A protein surface rich in leucine, valine and phenylalanine poses a chemical problem: a binder has to cover those oily groups while finding partners for the hydroxyls and backbone atoms scattered among them. Here that surface belongs to A-type ATP synthase subunit F from a Candidatus Bathyarchaeota archaeon, and the binder is a helical miniprotein of 93 residues.

The target sequence: MANIAVLADKETATYFKISGVRNSFPVESREEAEERFTQLLSDKDITLIFITEEVNEWLAPILGRIRRSRDYPLVTSIPGKRGKTPSIEQLAQLVKRTVGIEIKIG

The starting binder: MDRIVAGTRLAKIAYLSVREQLREAKARVKEDGDEESRRQLRKARKAFRLAKRQAVRSLRIYLRALDEDKSEEDKEEREVLKKKIRPILRYIQ

Predicted starting complex, target first:
């Protein structure tokens, strides 16, 4: 059974769904994100949740409480279609070394 | 074709994000060494194992899709993509 969930924009969530993550859900507002995240918290088999940066901003208050009160799930943010994170520069270097294409991220 | 490129990128990003969290958890145990930091390390190690397994699954799905497409359109691009995905899969495994 899958132990991973994703909360993201529709495009990003679709890519994870195609990759076999059944609990990959598009969310388009703070209210939707909060509602779906709360539902995911009730599923103890879900131990890792990927969220995009925008979803991370929407969930920040809840994430603070969860970190203080529970060991699981681990929540980690990934870039969505709107932005990048510091870890993107590391990935760009890996892609450059792997595929031989220079990627400029700044 | 665009979907496989984007999906491959996302699989790598997700894997590396959790790997960075594992690196951070290891650093906290080295700095603090208390029960809380050790618990966070166990949590990060479990998450990393799951993230690694998922990334491998994702890349294998994409390789299978590229192999099963027998059309002459984009044949060379499909071969280039397979050559790029396979080393990443070996690296992650």
């Amino acid at each position: 059974m899958a132990n991973i969930a994703v909360l993201a924009d529709k495009e990003t969530a679709t890519y994870f769904k195609i990759s076999g993550v059944r609990n990959s859900f598009p969310v388009e507002s703070r209210e939707e994100a909060e509602e779906r995240f709360t539902q995911l918290l009730s599923d103890k088999d879900i131990t890792l949740i990927f969220i995009t940066e925008e979803v991370n901003e929407w969930l920040a208050p809840i994430l603070g409480r969860i970190r203080r009160s529970r060991d699981y799930p681990l929540v980690t943010s990934i870039p969505g279609k709107r932005g990048k994170t510091p870890s993107i520069e590391q990935l760009a270097q890996l892609v450059k070394r792997t595929v031989g294409i220079e990627i400029k991220i700044g | 074709m665009d979907r496989i490129v984007a999906g491959t990128r996302l699989a790598k990003i997700a894997y590396l994000s959790v790997r960075e969290q594992l690196r951070e958890a290891k650093a906290r145990v080295k700095e603090d060494g208390d029960e809380e930091s050790r618990r966070q390390l166990r949590k990060a190690r479990k998450a990393f194992r799951l993230a690694k397994r998922q990334a491998v699954r994702s890349l294998r799905i994409y390789l299978r899709a590229l192999d099963e497409d027998k059309s002459e359109e984009d044949k060379e691009e499909r071969e280039v993509l397979k050559k790029k995905i396979r080393p990443i899969l070996r690296y992650i495994q």

The binder's first two helices lie against the target's strands and helices. Each trial alters the parent, meaning the best design so far. Every structure and binding effect here is predicted by computer, and none is measured in a laboratory.

## Positions 14 and 88

Is binding lost on changing the binder's alanine 14 to lysine and isoleucine 88 to valine? Yes, predicted binding falls steeply, and no reliable complex emerges. Ala14 sits against the target's Phe16 and Phe50, whereas binder Ile88 has no lasting contact. A long, charged lysine among aromatic rings is the likelier culprit, though the pairing leaves that unproven.

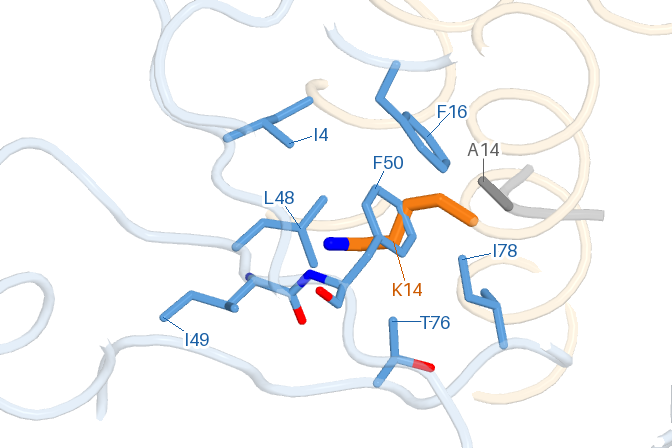
Alanine 14 to lysine, overlaid on the parent's pose near target Phe16 and Phe50, with the old side chain gray, the new one orange and target residues blue. Dashes in these pictures mark polar contacts in a single prediction; the text goes by what most predictions agree on, which may be fewer bonds.

## Positions 54 and 84

After changing glutamine 54 to histidine and lysine 84 to isoleucine, does the binder attach better? No, it is predicted to attach far less well. His54 keeps a hydrogen bond to the target's Ser19 but gives up glutamine's contact with target Ile4, while Ile84 reaches target Ile103. The binder shifts, and its Tyr62 loses a bond to Ser19. Neither change can be blamed separately.

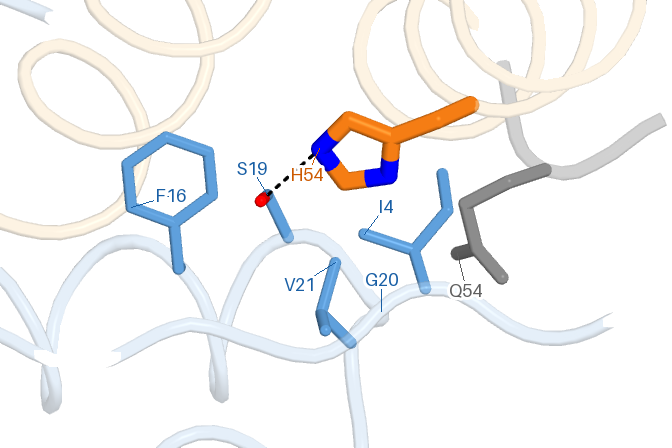
Glutamine 54 to histidine, with target Ile4, Ser19 and Val21.

## Position 61

Would a variant that changes isoleucine 61 to threonine hold the target more tightly or more weakly than the parent? More weakly, in the prediction. Ile61, on the second helix, rests against the target's Ser19. Threonine only grazes target Ile18, and the binder moves. The smaller, more polar side chain probably covers this patch too thinly.

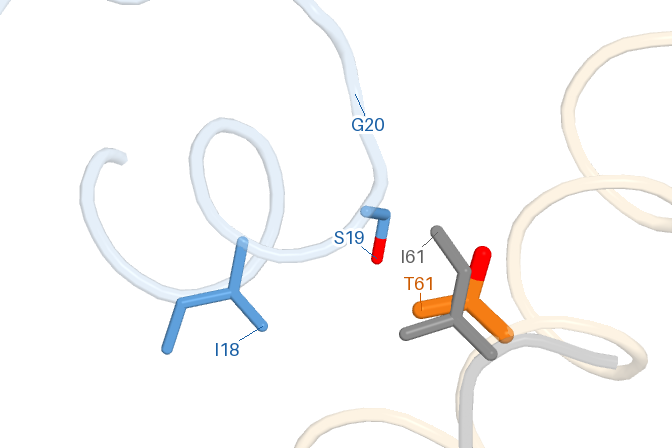
Isoleucine 61 to threonine, beside target Ile18 and Ser19.

## Position 47

Does binding suffer with alanine 47 to serine? No, predicted binding is preserved. Both residues nestle against the target's Leu48 and Leu74, so an added hydroxyl apparently fits. Elsewhere, binder Ser17 gains a hydrogen bond to target Thr76. With no clear advantage, the parent keeps alanine.

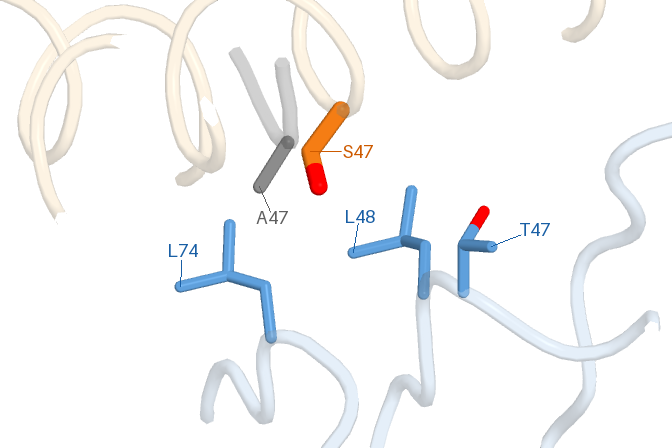
Alanine 47 to serine, next to target Leu48 and Leu74.

## Positions 10 and 43

Do leucine 10 to tyrosine and lysine 43 to phenylalanine improve attachment? No, the modelled binding is much weaker. Tyr10 keeps leucine's contacts with the target's Thr12 and Tyr15, adds Phe16 and hydrogen-bonds to Thr12. Phe43 lies against target Tyr72 and Leu74 but cannot make lysine's bond to the backbone of Asp71. That loss may matter, though either ring could be responsible.

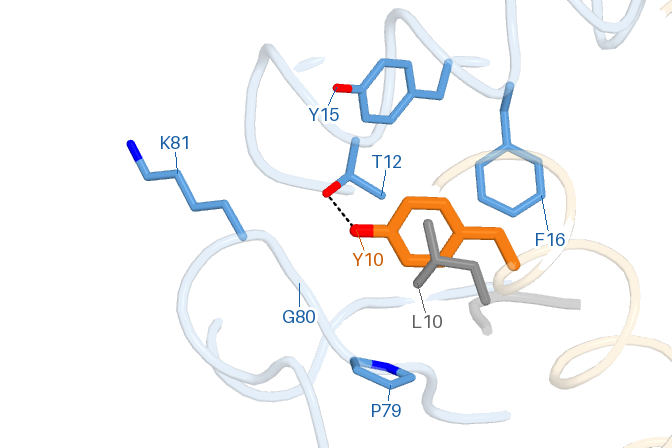
Leucine 10 to tyrosine, among target Thr12, Tyr15 and Phe16.

## Positions 21 and 43

Is a variant with glutamine 21 to tyrosine and lysine 43 to tyrosine better or worse than the parent? It is predicted to be worse. The binder's Gln21 hydrogen-bonds to target Thr76, and its Lys43 to the backbone of target Asp71. The tyrosines touch nearby residues but make neither bond, and the binder settles differently. Ring contacts seem a poor trade for these polar links.

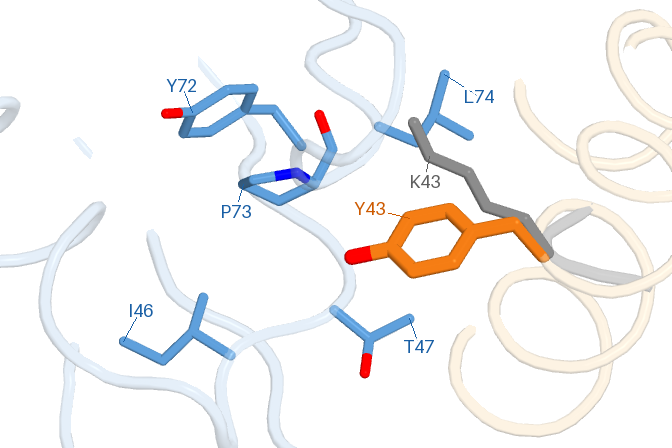
Lysine 43 to tyrosine near target Thr47, Tyr72 and Pro73, with the parent overlaid on the new pose.

## Position 50

Is binding lost with leucine 50 to phenylalanine? Yes, the predicted decline is severe, with no dependable placement of the binder. Leu50 fits against the target's Asn3 and Ile4. Phenylalanine is also hydrophobic, so the trouble is presumably its broad, rigid ring.

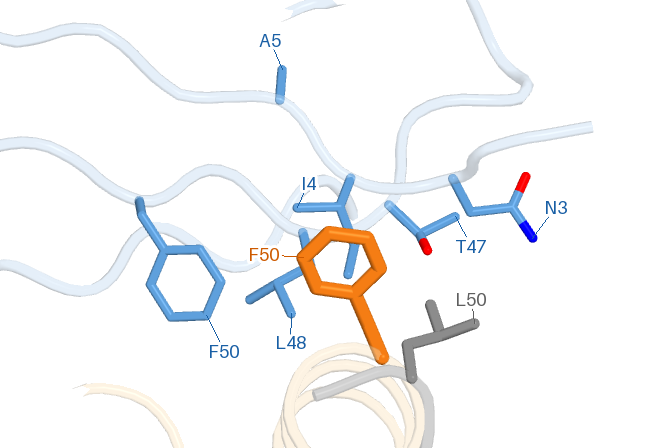
Leucine 50 to phenylalanine on the parent's pose, near target Asn3, Ile4 and Leu48.

## Position 17

Does the binder hold on better after serine 17 to alanine? Yes, it is predicted to attach better, and this variant becomes the parent. Either residue only brushes the target's Thr76, Ser77 and Ile78. Nearby, however, binder Val18 now meets Thr76 and Gln21 gains a hydrogen bond to the backbone of target Val75, while contacts with target Tyr15 and Phe16 are trimmed. Alanine favors helices and is easier to bury than serine, which may help the first helix settle along this strand.

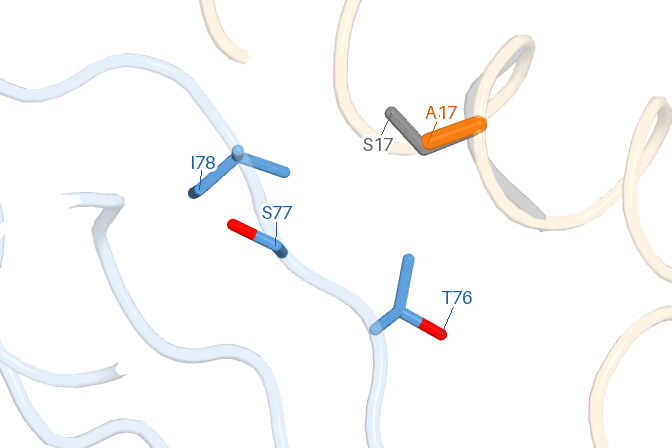
Serine 17 to alanine beside target Thr76, Ser77 and Ile78, with the earlier binder overlaid on the new pose.

## Position 51

Would alanine 51 to glutamate bind better or worse? Far worse, by prediction, and the complex becomes uncertain. Ala51 makes only glancing contact with the target's Ile4, Leu48 and Phe50. Glutamate would push both bulk and charge toward these oily residues, so a light contact need not mean spare room.

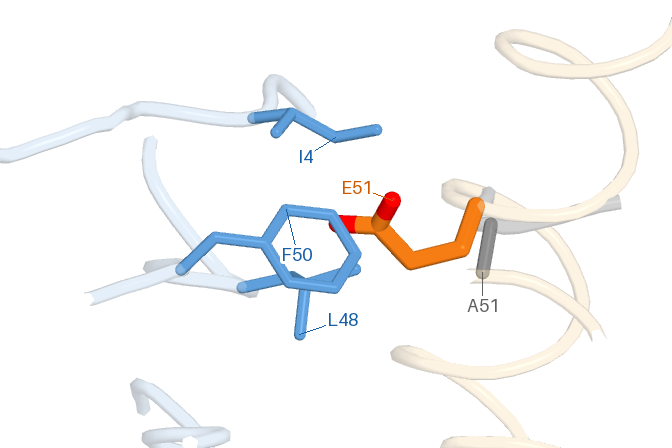
Alanine 51 to glutamate on the parent's pose, facing target Ile4, Leu48 and Phe50.

## Positions 3 and 54

Is binding lost with arginine 3 to aspartate and glutamine 54 to histidine? No, predicted binding improves, and both changes pass into the new parent.

Arg3 hydrogen-bonds to the target's Gln90 and the backbone of Ser87. Asp3 instead bonds to the backbone of target Leu91 and, through its own backbone, to target Tyr15. His54 trades the target's Ile4 and Val21 for Met1 and Phe16 while still bonding to Ser19. Binder Lys43 also gains a bond to the backbone of target Tyr72. The credit belongs to the pair, since the same histidine fared badly alongside Ile84 in an earlier parent.

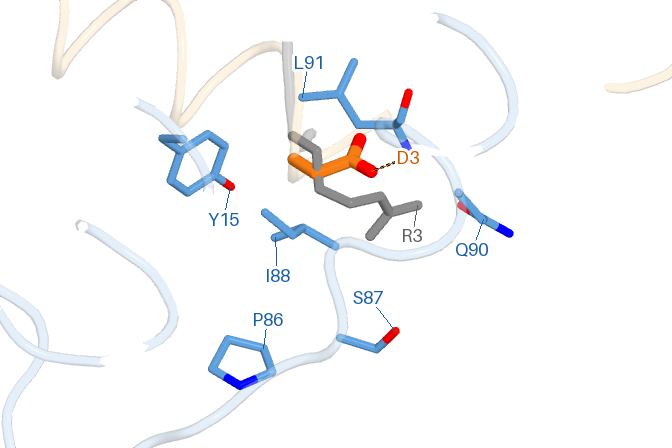
Arginine 3 to aspartate, with target Tyr15, Ser87, Gln90 and Leu91.

## Position 21

Does glutamine 21 to tyrosine, on its own, strengthen attachment? No, the computed binding is far weaker. Gln21 bonds to both the target's Thr76 and the backbone of Val75. Tyrosine retains only the contact with target Leu74, and the binder shifts, pulling its Val18 off Thr76. The glutamine amide appears to hold the helix in register with the strand.

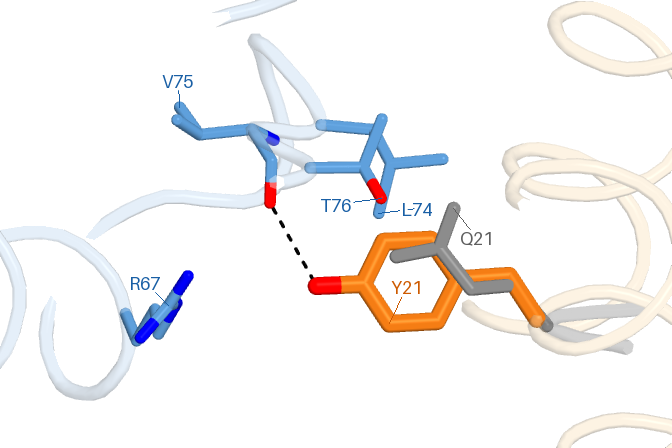
Glutamine 21 to tyrosine near target Leu74, Val75 and Thr76, with the parent overlaid on the new pose.

## Position 14

Is alanine 14 to leucine better or worse than the parent? It is predicted to be much worse, with no convincing bound arrangement. Ala14 lies against the target's Phe50. Leucine suits that ring chemically, so this result, together with the earlier lysine variant, points to a lack of space.

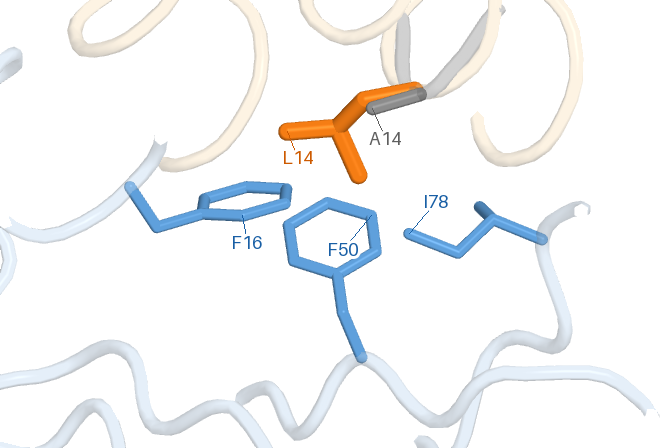
Alanine 14 to leucine on the parent's pose, among target Phe16, Phe50 and Ile78.

## Positions 6 and 9

Does binding decline with alanine 6 to glycine and arginine 9 to tyrosine? Yes, the prediction is weaker. Ala6 rests its methyl group on the target's Tyr15, which glycine scarcely reaches. Neither residue at binder position 9 holds a steady contact. Losing the methyl and loosening the helix could explain the decline, but the tyrosine may contribute too.

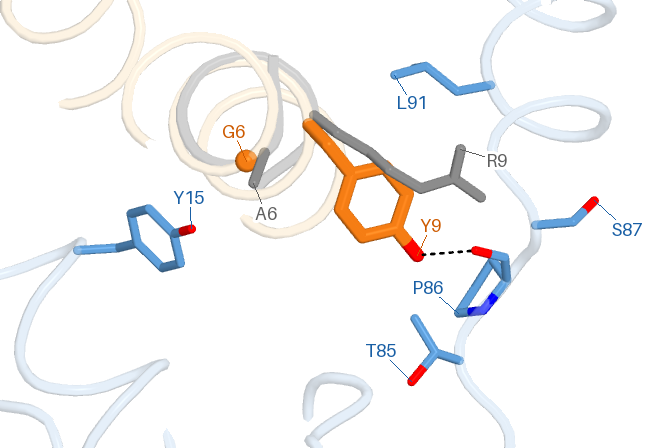
Alanine 6 to glycine and arginine 9 to tyrosine near target Tyr15 and Pro86, with the parent overlaid on the new pose.

## Positions 10 and 39

Does the binder attach better with leucine 10 to isoleucine and arginine 39 to alanine? No, it is expected to attach about as before, and the parent stands. Ile10 keeps the target's Tyr15 and Phe16 but loses Thr12. Ala39 still touches target Arg70 without placing a second positive charge beside it. The effects may be small, or they may cancel.

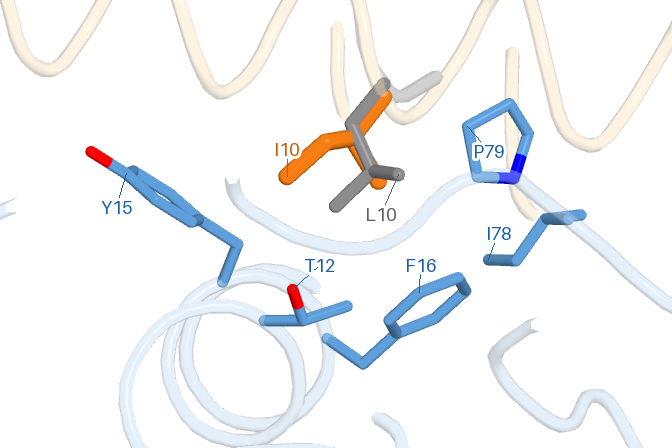
Leucine 10 to isoleucine, with target Thr12, Tyr15 and Phe16.

## Position 53

Would arginine 53 to methionine bind better or worse? Neither, as predicted binding is about the same. Both side chains lie against the target's Met1, suggesting that this contact uses their long, flexible stems more than any charge. Arginine stays in the parent.

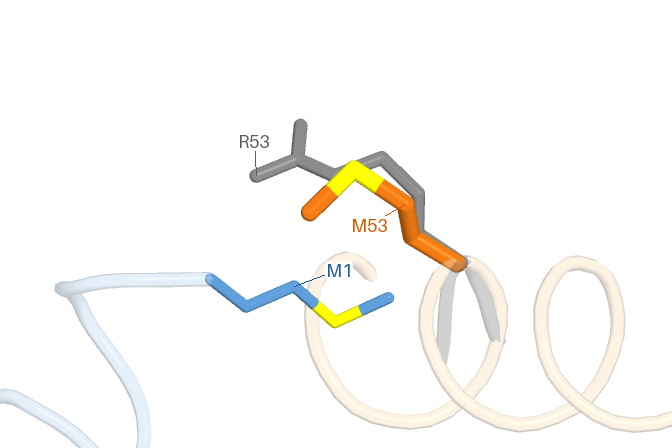
Arginine 53 to methionine beside target Met1, with the parent overlaid on the new pose.

## Position 62

Is binding lost with tyrosine 62 to glycine? Yes, predicted binding drops sharply. Tyr62 only skims the target's Tyr15 and Leu91, so its direct contacts hardly explain the loss. With glycine the binder shifts, and its Arg53 and His54 leave target Met1. The tyrosine may support the binder's own structure, or glycine may weaken the second helix.

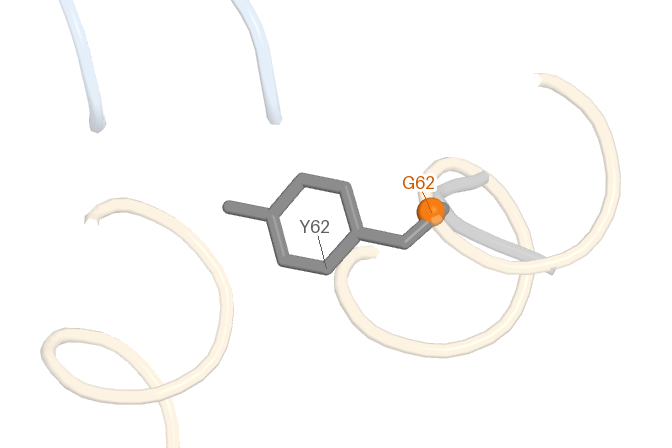
Tyrosine 62 to glycine, with the parent overlaid on the new pose and no target residue close enough to draw.

## Positions 9 and 40

Do arginine 9 to tyrosine and glutamine 40 to phenylalanine give firmer attachment? No, the binder is predicted to attach less well. Neither original residue has a steady contact, whereas Tyr9 reaches the target's Leu91 and Phe40 its Leu74. Those gains do not explain a decline, though binder Ile61 does lose target Ser19. Both trials with Tyr9 go badly, but neither isolates it.

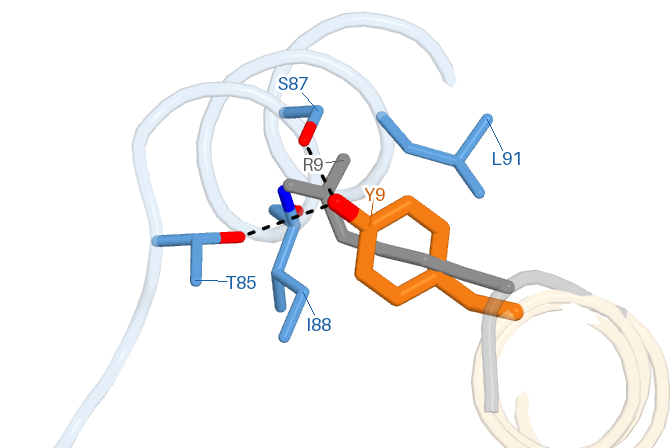
Arginine 9 to tyrosine near target Ile88 and Leu91, with the parent overlaid on the new pose.

## A branched side chain at 47

Is alanine 47 to isoleucine better or worse? Far worse in the model, which cannot place the binder reliably. The target's Leu48 and Leu74 might seem to welcome an oily neighbor, but isoleucine is probably too bulky for a gap that accepts alanine and serine.

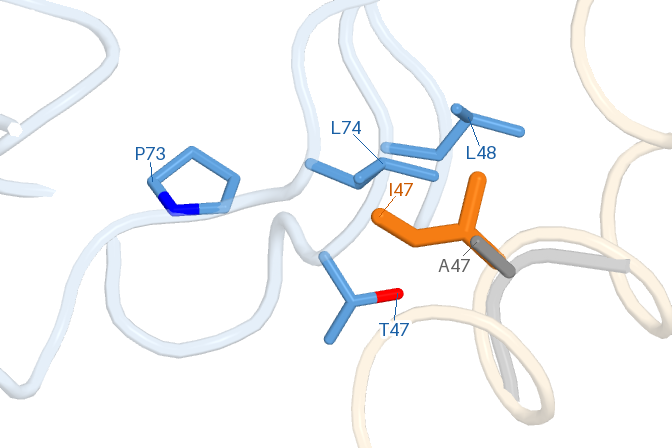
Alanine 47 to isoleucine on the parent's pose, against target Leu48 and Leu74.

## An acidic side chain at 47

Is binding lost with alanine 47 to aspartate? Yes, the predicted loss is large, and the bound position is again uncertain. Serine's neutral hydroxyl is tolerated against the target's Leu48 and Leu74, but a carboxylate is bigger and likely much costlier to strip of water.

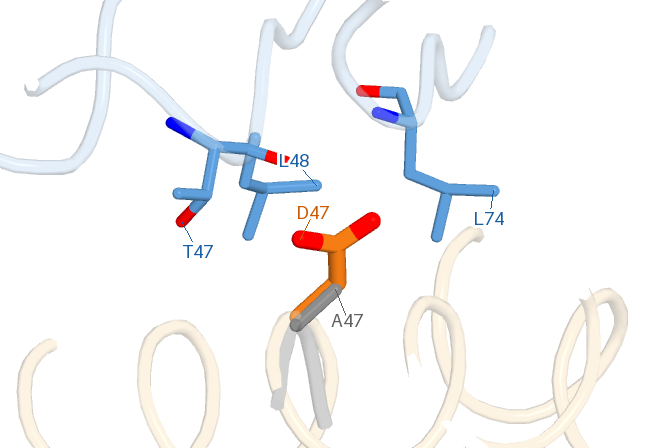
Alanine 47 to aspartate on the parent's pose, near target Thr47, Leu48 and Leu74.

## What the target wants

The best design carries serine 17 to alanine, arginine 3 to aspartate and glutamine 54 to histidine. It is predicted to bind far better than the starting binder, with a confidently modelled interface.

Its sequence: MDDIVAGTRLAKIAYLAVREQLREAKARVKEDGDEESRRQLRKARKAFRLAKRHAVRSLRIYLRALDEDKSEEDKEEREVLKKKIRPILRYIQ

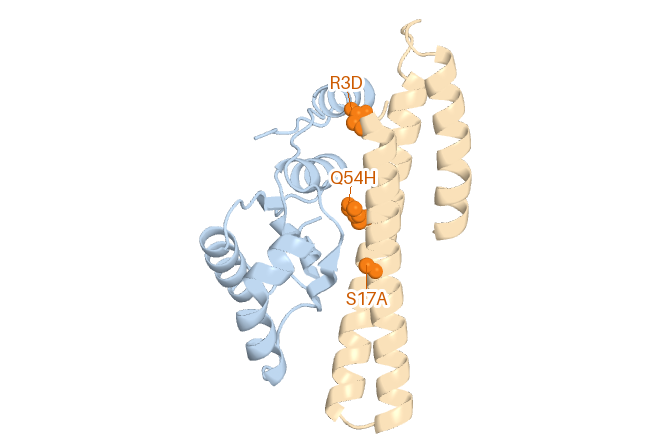
The final complex, with the target pale blue, the binder pale orange and the side chains that differ from the start as orange spheres.

The predictions favor a close fit over the target's Ile4, Leu48, Phe50 and Leu74. That means small binder residues at 14, 47 and 51, with leucine at 50 and Val18 alongside. Alanine is preferred to serine at 17, while binder Ala6 and Leu10 cover target Tyr15.

Around this core, they favor Gln21 bonding to the target's Val75 and Thr76, and Lys43 reaching the backbone at target Tyr72. Asp3 and His54 are favored as a pair, and Ile61 and Tyr62 are worth keeping. Position 53 accepts methionine as readily as arginine.

The changes to avoid, on these predictions, are bulk or charge at the small core positions, aromatic rings at 21 or 50, and glycine at 62. Extra rings elsewhere bring no predicted benefit in the combinations tried, even when they add contacts.